# Fitting an antibody to a Yx(FWY)xxD lipoprotein

An arginine stands in a loop at this binding site, offering both a positive charge and a long side chain to lean against. It belongs to the target, a lipoprotein with a Yx(FWY)xxD motif from Pseudomonadota. Every structure and outcome here is computed, not measured.

Target sequence: MGSVILLMSCASYSGSGGNSGAILTDDQGMTLYTFDRDPAEQSACNGTCAAKWPPYLRGSEDRTADGLSLIKRDDGTEQWAINGKALYRWAADTKPGDRTGDNVGGVWHVVPLDGDSSIKAY

Starting antibody Fv: VH: QVQLQQSGAEVKKPGESLKISCEASGYSFTDYFIGWVRQMPGKGLEWMGIIDPENLKARYSPPFQGQVTITADRSITTAYLEWSSLKASDTAMYYCARQSFVDSDDDLDPWGQGTLVTVSS VL: DIQMTQSPDSLAVSLGERATINCESSQTLRLRYVDGSFLAWYQQKPGQPPKLLISWGSKLASGVPDRFSGSGSGTSFTLTISSLQAEDVAVYYCQQDRGAPITFGQGTRLEIK

Backbone model:
């Protein structure tokens, strides 16, 4: 019995993947997403893309830099990033816990967390 | 100017393999995605899946997962839709369409002219 | 999956008259932060591939005549042709891109009465 497997099972049976599938959110519990076409340390999502997928900006809430970094957008605002990938919200999510942006177009993804408590998650 | 040119109509028997093509021109091939859409005779449109030609990663709508393979060749700016073993129920018109997630709406524009695939015993 | 239902399945409209096609989604297609909707309209003329008409619920695609318009929000949407032309004979499809997979309505066939 691998400790890794047991830990994931102990987190939740019906949600073994659910607890081990904890995902990155903002401090209000809204899901954050990455975009496959973003270059490392950059955002390619501007204009109408950013209207659908609002950038998760520095100063829009009380967030520390624990496990996150900042990238600079063309307009001078700073956007939070994880592992060099810019973070976004999804305009179709209406409440905390929604993850309706996952796999939209095959190129938008939730950010799975691997149990590290340094990054806030659900 | 931007064009998607599909390969010609195919008449096949059940169990045969098939690979149809969609050649893009008039734009930078890796800047946009290519989606595939099925239209069964007398029926509506079904989104099958999409490929990112930059990383060659394909994603599928659930009914098509494991049923077809979407690929691309950047050197000839061409996307492909492939069956390893055709069924009579694969008889349909197949369209490719360009799809953007960066600087425009996610809408399908433009579309290829279509490839009619007929599978009959 | 988000279900898209069009009505009517077919309609016949006299030249120069108004044609109205409805589309209903099983979930809201509202954009939370801006005006617009996760909805597009396509026209498929006989023997031709589909062609984009409307994006964002109401934004006309390039080259589309202004007799075409899109309206609605939430779960209920309308495509309107203000003065039907002979060239408008086609099947019309709505399409959502709010959720994976992308889905289309079943289509509405428009004919000249």
């Amino acid at each position: 019995m691998g400790s890794v497997i047991l830990l994931m099972s102990c987190a939740s049976y019906s949600g073994s993947g659910g607890n081990s599938g904890a995902i990155l959110t903002d401090d209000q519990g809204m899901t954050l997403y990455t975009f496959d076409r973003d270059p490392a340390e950059q955002s390619a999502c501007n204009g109408t893309c950013a209207a659908k997928w609002p950038p998760y900006l520095r100063g829009s809430e009380d967030r520390t830099a624990d496990g996150l970094s900042l990238i600079k957008r063309d307009d001078g605002t700073e956007q939070w990033a994880i592992n060099g990938k810019a973070l976004y919200r999804w305009a179709a999510d209406t409440k905390p816990g929604d993850r309706t942006g996952d796999n939209v177009g095959g190129v938008w993804h939730v950010v799975p967390l691997d149990g590290d408590s340094s990054i806030k998650a659900y | 100017q931007v064009q998607l040119q599909q390969s010609g109509a195919e008449v096949k028997k059940p169990g045969e393999s098939l690979k149809i093509s969609c050649e893009a021109s008039g734009y930078s091939f890796t800047d946009y995605f290519i989606g595939w859409v099925r239209q069964m005779p007398g029926k509506g449109l079904e989104w099958m899946g999409i490929i990112d030609p930059e990383n060659l990663k394909a994603r599928y709508s659930p009914p098509f997962q494991g049923q077809v393979t979407i690929t691309a060749d950047r050197s000839i700016t061409t996307a492909y839709l492939e069956w390893s073993s055709l069924k009579a129920s694969d008889t349909a018109m197949y369209y490719c369409a360009r799809q953007s997630f960066v600087d425009s709406d996610d809408d399908l524009d433009p579309w290829g002219q279509g490839t009619l695939v007929t599978v009959s015993s | 999956d988000i279900q898209m239902t069009q009505s009517p399945d077919s309609l016949a409209v006299s030249l120069g008259e108004r044609a109205t096609i409805n589309c209903e989604s099983s979930q809201t297609l509202r954009l939370r932060y801006v005006d617009g909707s996760f909805l597009a309209w396509y026209q498929q003329k006989p023997g031709q591939p589909p062609k984009l008409l409307i994006s964002w619920g109401s934004k006309l695609a390039s080259g589309v005549p202004d007799r075409f318009s899109g309206s609605g929000s939430g779960t209920s949407f309308t495509l309107t042709i203000s003065s039907l032309q002979a060239e408008d004979v086609a099947v019309y499809y709505c399409q959502q891109d709010r959720g994976a997979p992308i889905t289309f309505g079943q289509g509405t066939r428009l004919e000249i009465k």

Binder residues are marked VH or VL, and numbering is sequential along each chain. Each mutant is compared with the parent sequence, the best design so far.

## 1. VH R59L

Q: What does VH R59L, in CDR-H2, do?

A: It is predicted to be beneficial and is kept. The arginine hydrogen-bonds to target H109 and the backbone of G106, while leucine rests against target G105. A nonpolar side chain may suit this glycine-rich loop better, despite the lost bonds.

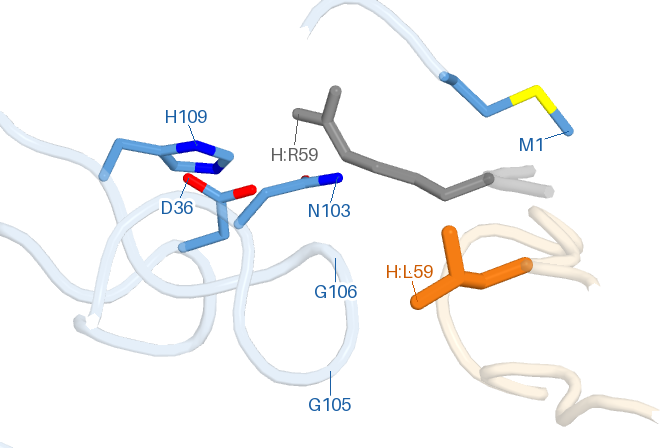
VH R59L near target G105, G106 and H109, with the old side chain gray, the new one orange and target residues blue. The close-ups each come from a single predicted structure, whose polar contacts are dashed; a bond that most other predictions lack is treated as absent in the text.

## 2. VH V102W

Q: How does VH V102W, in CDR-H3, fare?

A: Predicted affinity rises, and the swap joins the parent sequence. Valine only grazes target F35, A44, N46 and C49. Tryptophan lies against F35 and C49, with a backbone hydrogen bond to the latter, so it probably fills space that valine cannot.

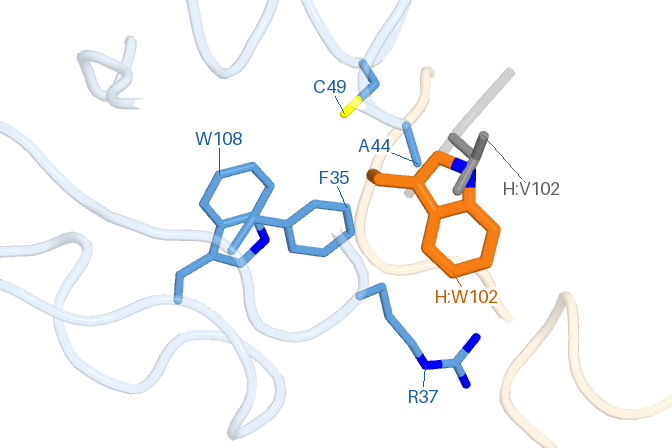
VH V102W with target F35, R37 and C49.

## 3. VH D106E, VL L31M, VL R98Q

Q: What follows from combining VH D106E (CDR-H3), VL L31M (CDR-L1) and VL R98Q (CDR-L3)?

A: A predicted gain, so all three carry forward. The pose shifts, and VH 106 loses its salt bridge to target K52. VL 31 now reaches K52 as well as target A91, while VL 98 stays against target A92 without its hydrogen bond. No single swap can take the credit.

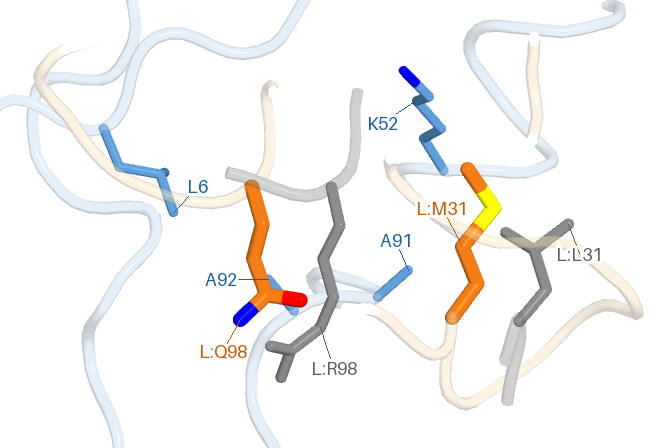
VL R98Q and L31M with target K52, A91 and A92.

## 4. VL Y33A

Q: What happens when VL Y33A trims a CDR-L1 side chain?

A: The swap is predicted to weaken binding and is dropped. Tyrosine spans target P54, R89, W90 and A91, whereas alanine holds no lasting contact and the pose moves. The broad ring seems to help seat this loop.

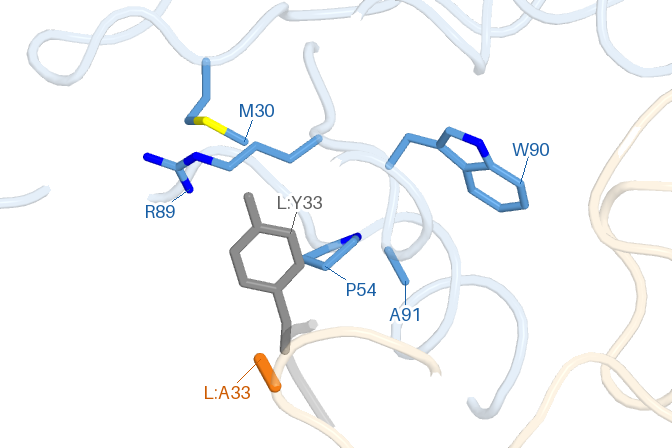
VL Y33A with target P54, R89, W90 and A91.

## 5. VH E54W

Q: Does VH E54W, in CDR-H2, change the prediction?

A: It is predicted to be roughly neutral, and the parent sequence stands. Both side chains lean on target R37, so tryptophan may simply replace one contact with a similar one.

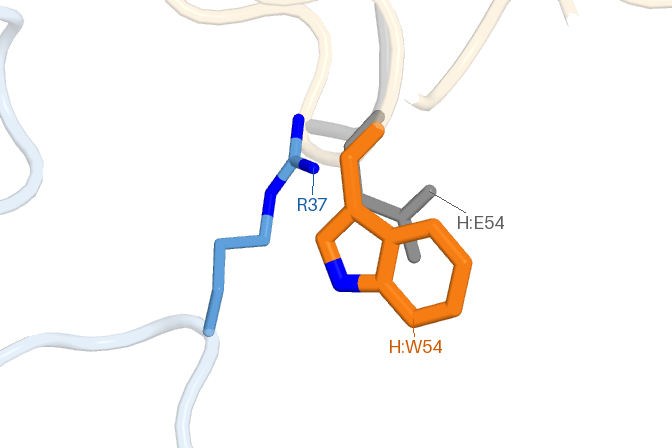
VH E54W beside target R37.

## 6. VH D52T, VH D107S, VL D97N

Q: What is the effect of removing acidic groups through VH D52T (CDR-H2), VH D107S (CDR-H3) and VL D97N (CDR-L3)?

A: Predicted affinity falls sharply, and the mutant is discarded. VH 52 trades its salt bridge with target R37 for a hydrogen bond to the backbone of target G105, and VL 97 loses its bridge to target K52. VH 107 has no stable contact either way. In the shifted pose VH D31 pairs with R37, apparently without compensating. The broken bridges are likely causes, though their shares cannot be separated.

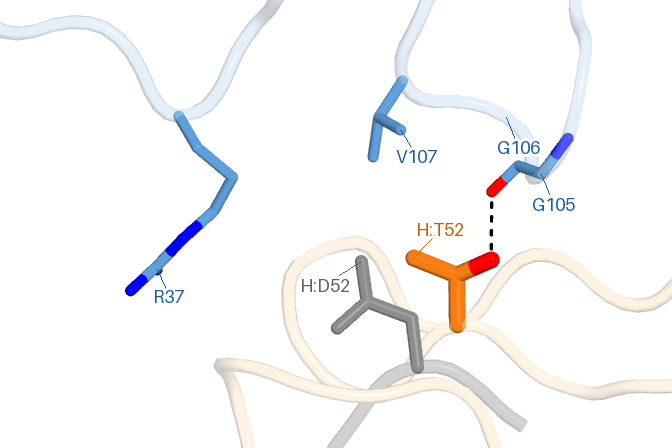
VH D52T with target R37 and G105.

## 7. VH D103T

Q: How does VH D103T, in CDR-H3, compare?

A: It is about level by the score and is not adopted. Aspartate merely brushes target T48 and C49, and threonine brushes T48, so little seems at stake in this pose.

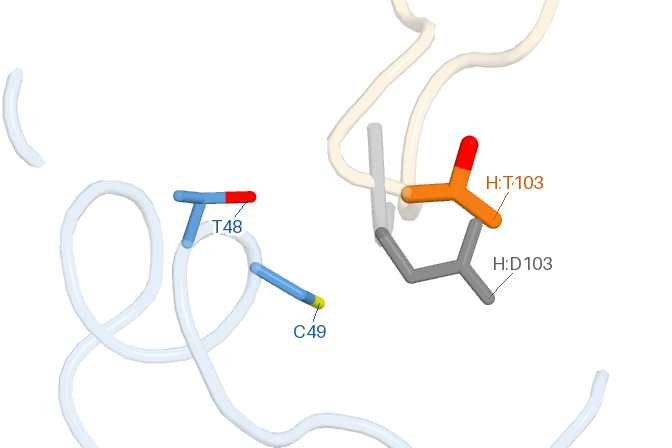
VH D103T with target T48 and C49.

## 8. VL R32S

Q: What comes of VL R32S, in CDR-L1?

A: Predicted affinity hardly moves, so arginine stays. Serine gives up target M30 and T94 as the pose shifts, but keeps the backbone hydrogen bond with target A91 and adds bonds to the backbones of A91 and D93. These changes may cancel.

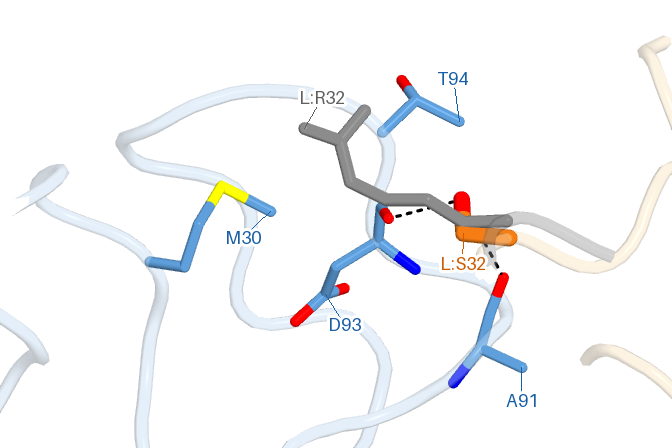
VL R32S with target M30, A91, D93 and T94.

## 9. VH S104T, D105V, E106W

Q: What if CDR-H3 takes VH S104T, D105V and E106W together?

A: The result is a large predicted loss, and none is kept. VH S104 and D105 both engage target T48, the serine through a backbone hydrogen bond. In the altered pose, threonine meets target W90, valine has no lasting partner, and tryptophan skims target V104 and G105. A bulkier, less polar loop may be unable to sit against the T48 helix.

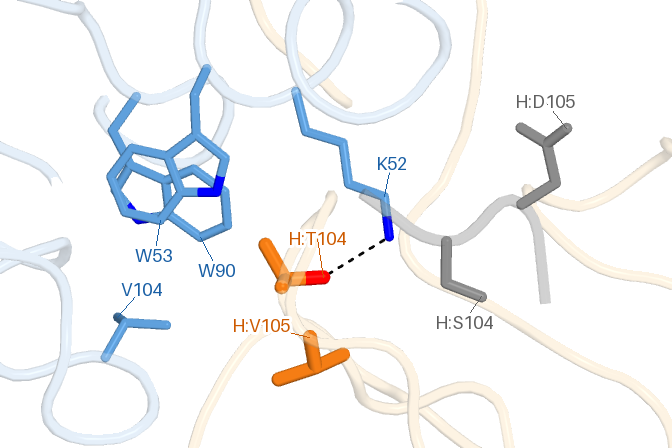
VH S104T and D105V with target K52, W53, W90 and V104, the old binder overlaid on the new pose.

## 10. VH L59M, VL F38R, VL I102G

Q: How does a mutant with VH L59M (CDR-H2), VL F38R (CDR-L1) and VL I102G (CDR-L3) perform?

A: It is far inferior by the score and is rejected. Its placement is too uncertain to read new contacts. In the parent sequence, VH L59 covers target G105 and G106, VL F38 nestles among target K52, W90, A91 and A92, and VL I102 has no regular target partner. Arginine beside K52 could be repelled, and glycine could loosen its loop, but both are conjectures.

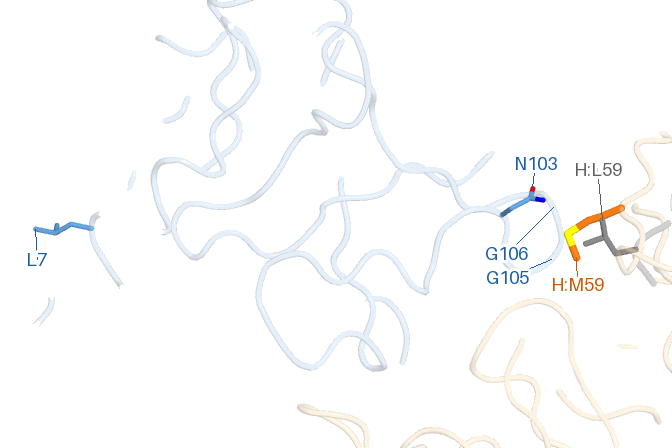
VH L59M with target N103, G105 and G106.

## 11. VH D31Q, VH I50F, VL R30A

Q: What do VH D31Q (CDR-H1), VH I50F (CDR-H2) and VL R30A (CDR-L1) do jointly?

A: They are predicted to strengthen binding and enter the parent sequence. Before and after, VH 50 lies against target G105, while VH 31 and VL 30 only graze target R37 and A91, respectively. VH L59 loses touch with G105. These contacts do not explain the gain.

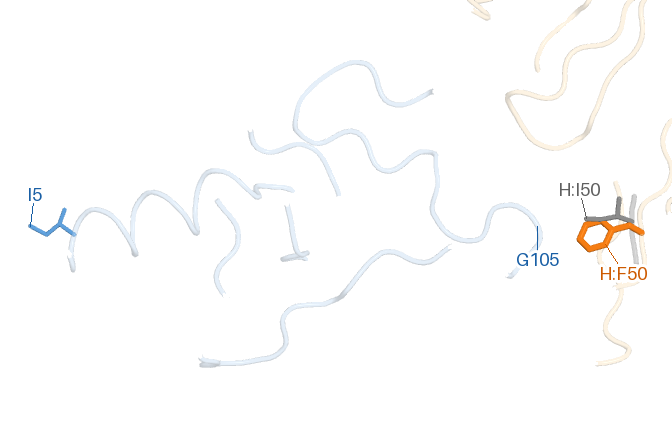
VH I50F with target I5 and G105.

## 12. VH D103T

Q: How does VH D103T behave in this newer parent sequence?

A: Here it is predicted to be deleterious and is left out. The faint contact with target T48 disappears. So do a backbone hydrogen bond from VH F101 to target W108 and the salt bridge that VH E106 now makes with target K52. The cost may be indirect, through the arrangement of CDR-H3, which would fit the earlier neutral result.

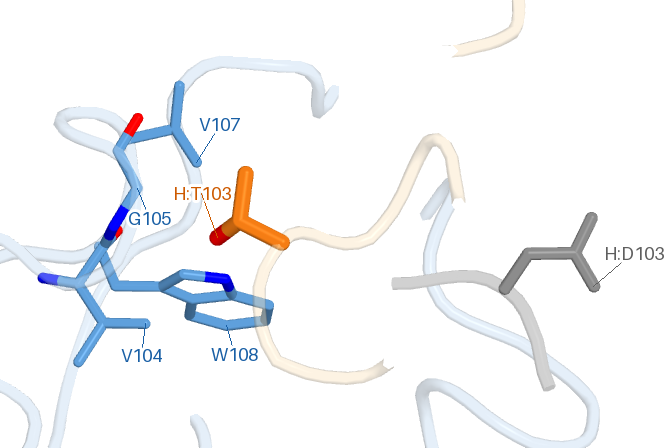
VH D103T with target V104, G105, V107 and W108, the old binder overlaid on the new pose.

## 13. VH E54W

Q: And VH E54W, in the same background?

A: Predicted affinity falls, so glutamate remains. Unlike in mutant 5, the glutamate being replaced forms a salt bridge with target R37. Tryptophan preserves contact but cannot pair with the charge, which may explain the difference. CDR-H3 also loses backbone hydrogen bonds to target T48 and W108.

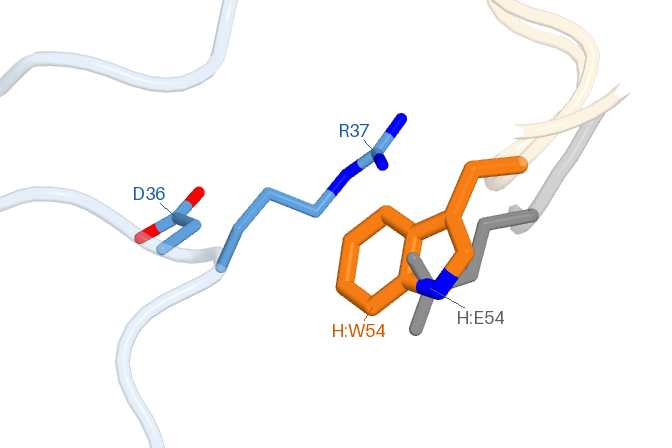
VH E54W with target D36 and R37.

## 14. VH D52I

Q: What does VH D52I, in CDR-H2, do alone?

A: It is predicted to be strongly deleterious and is not retained. Isoleucine forfeits the salt bridge to target R37 and scarcely reaches target G105 and V107. VH E54 stops leaning on R37, and VH E106 loses its bridge to target K52. New hydrogen bonds elsewhere do not make up for this, suggesting, in line with mutant 6, that this position needs its charge.

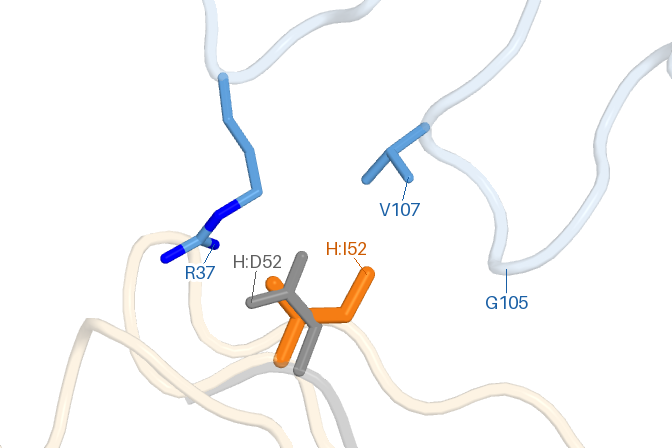
VH D52I with target R37, G105 and V107.

## What this target wants

The best design is mutant 11, far superior to the start by the score, with moderate confidence in its predicted interface. It carries VH D31Q, I50F, R59L, V102W and D106E, plus VL R30A, L31M and R98Q.

Final sequence: VH: QVQLQQSGAEVKKPGESLKISCEASGYSFTQYFIGWVRQMPGKGLEWMGFIDPENLKALYSPPFQGQVTITADRSITTAYLEWSSLKASDTAMYYCARQSFWDSDEDLDPWGQGTLVTVSS VL: DIQMTQSPDSLAVSLGERATINCESSQTLAMRYVDGSFLAWYQQKPGQPPKLLISWGSKLASGVPDRFSGSGSGTSFTLTISSLQAEDVAVYYCQQDQGAPITFGQGTRLEIK

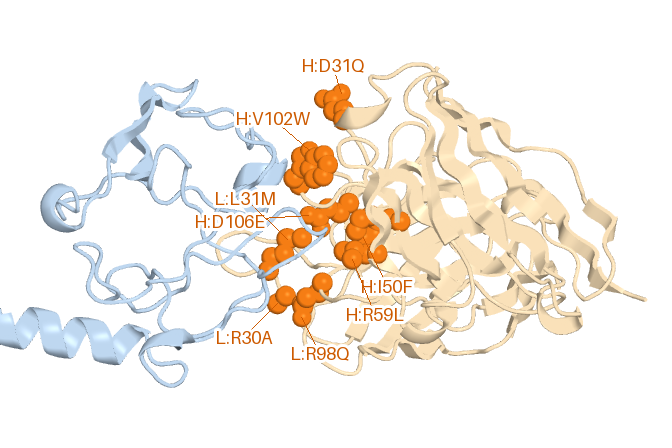
The final complex, with the target pale blue, the binder pale orange and side chains changed from the start as orange spheres.

The predictions favor acidic partners for the site's positive charges: VH D52 and E54 for target R37 and, less directly tested, VL D97 and VH E106 for target K52. They also favor aromatic side chains at VH 102, against target F35, and at VL 33 and probably VL 38, around target A91. By the target's glycine-rich loop, leucine is preferred to arginine at VH 59.

They argue against removing the acids that bridge to R37 or trimming VL Y33. Combined swaps also caution against arginine at VL 38 and bulkier, less polar residues across VH 104–106. A swap that looks neutral in one parent sequence can bring a predicted loss in another.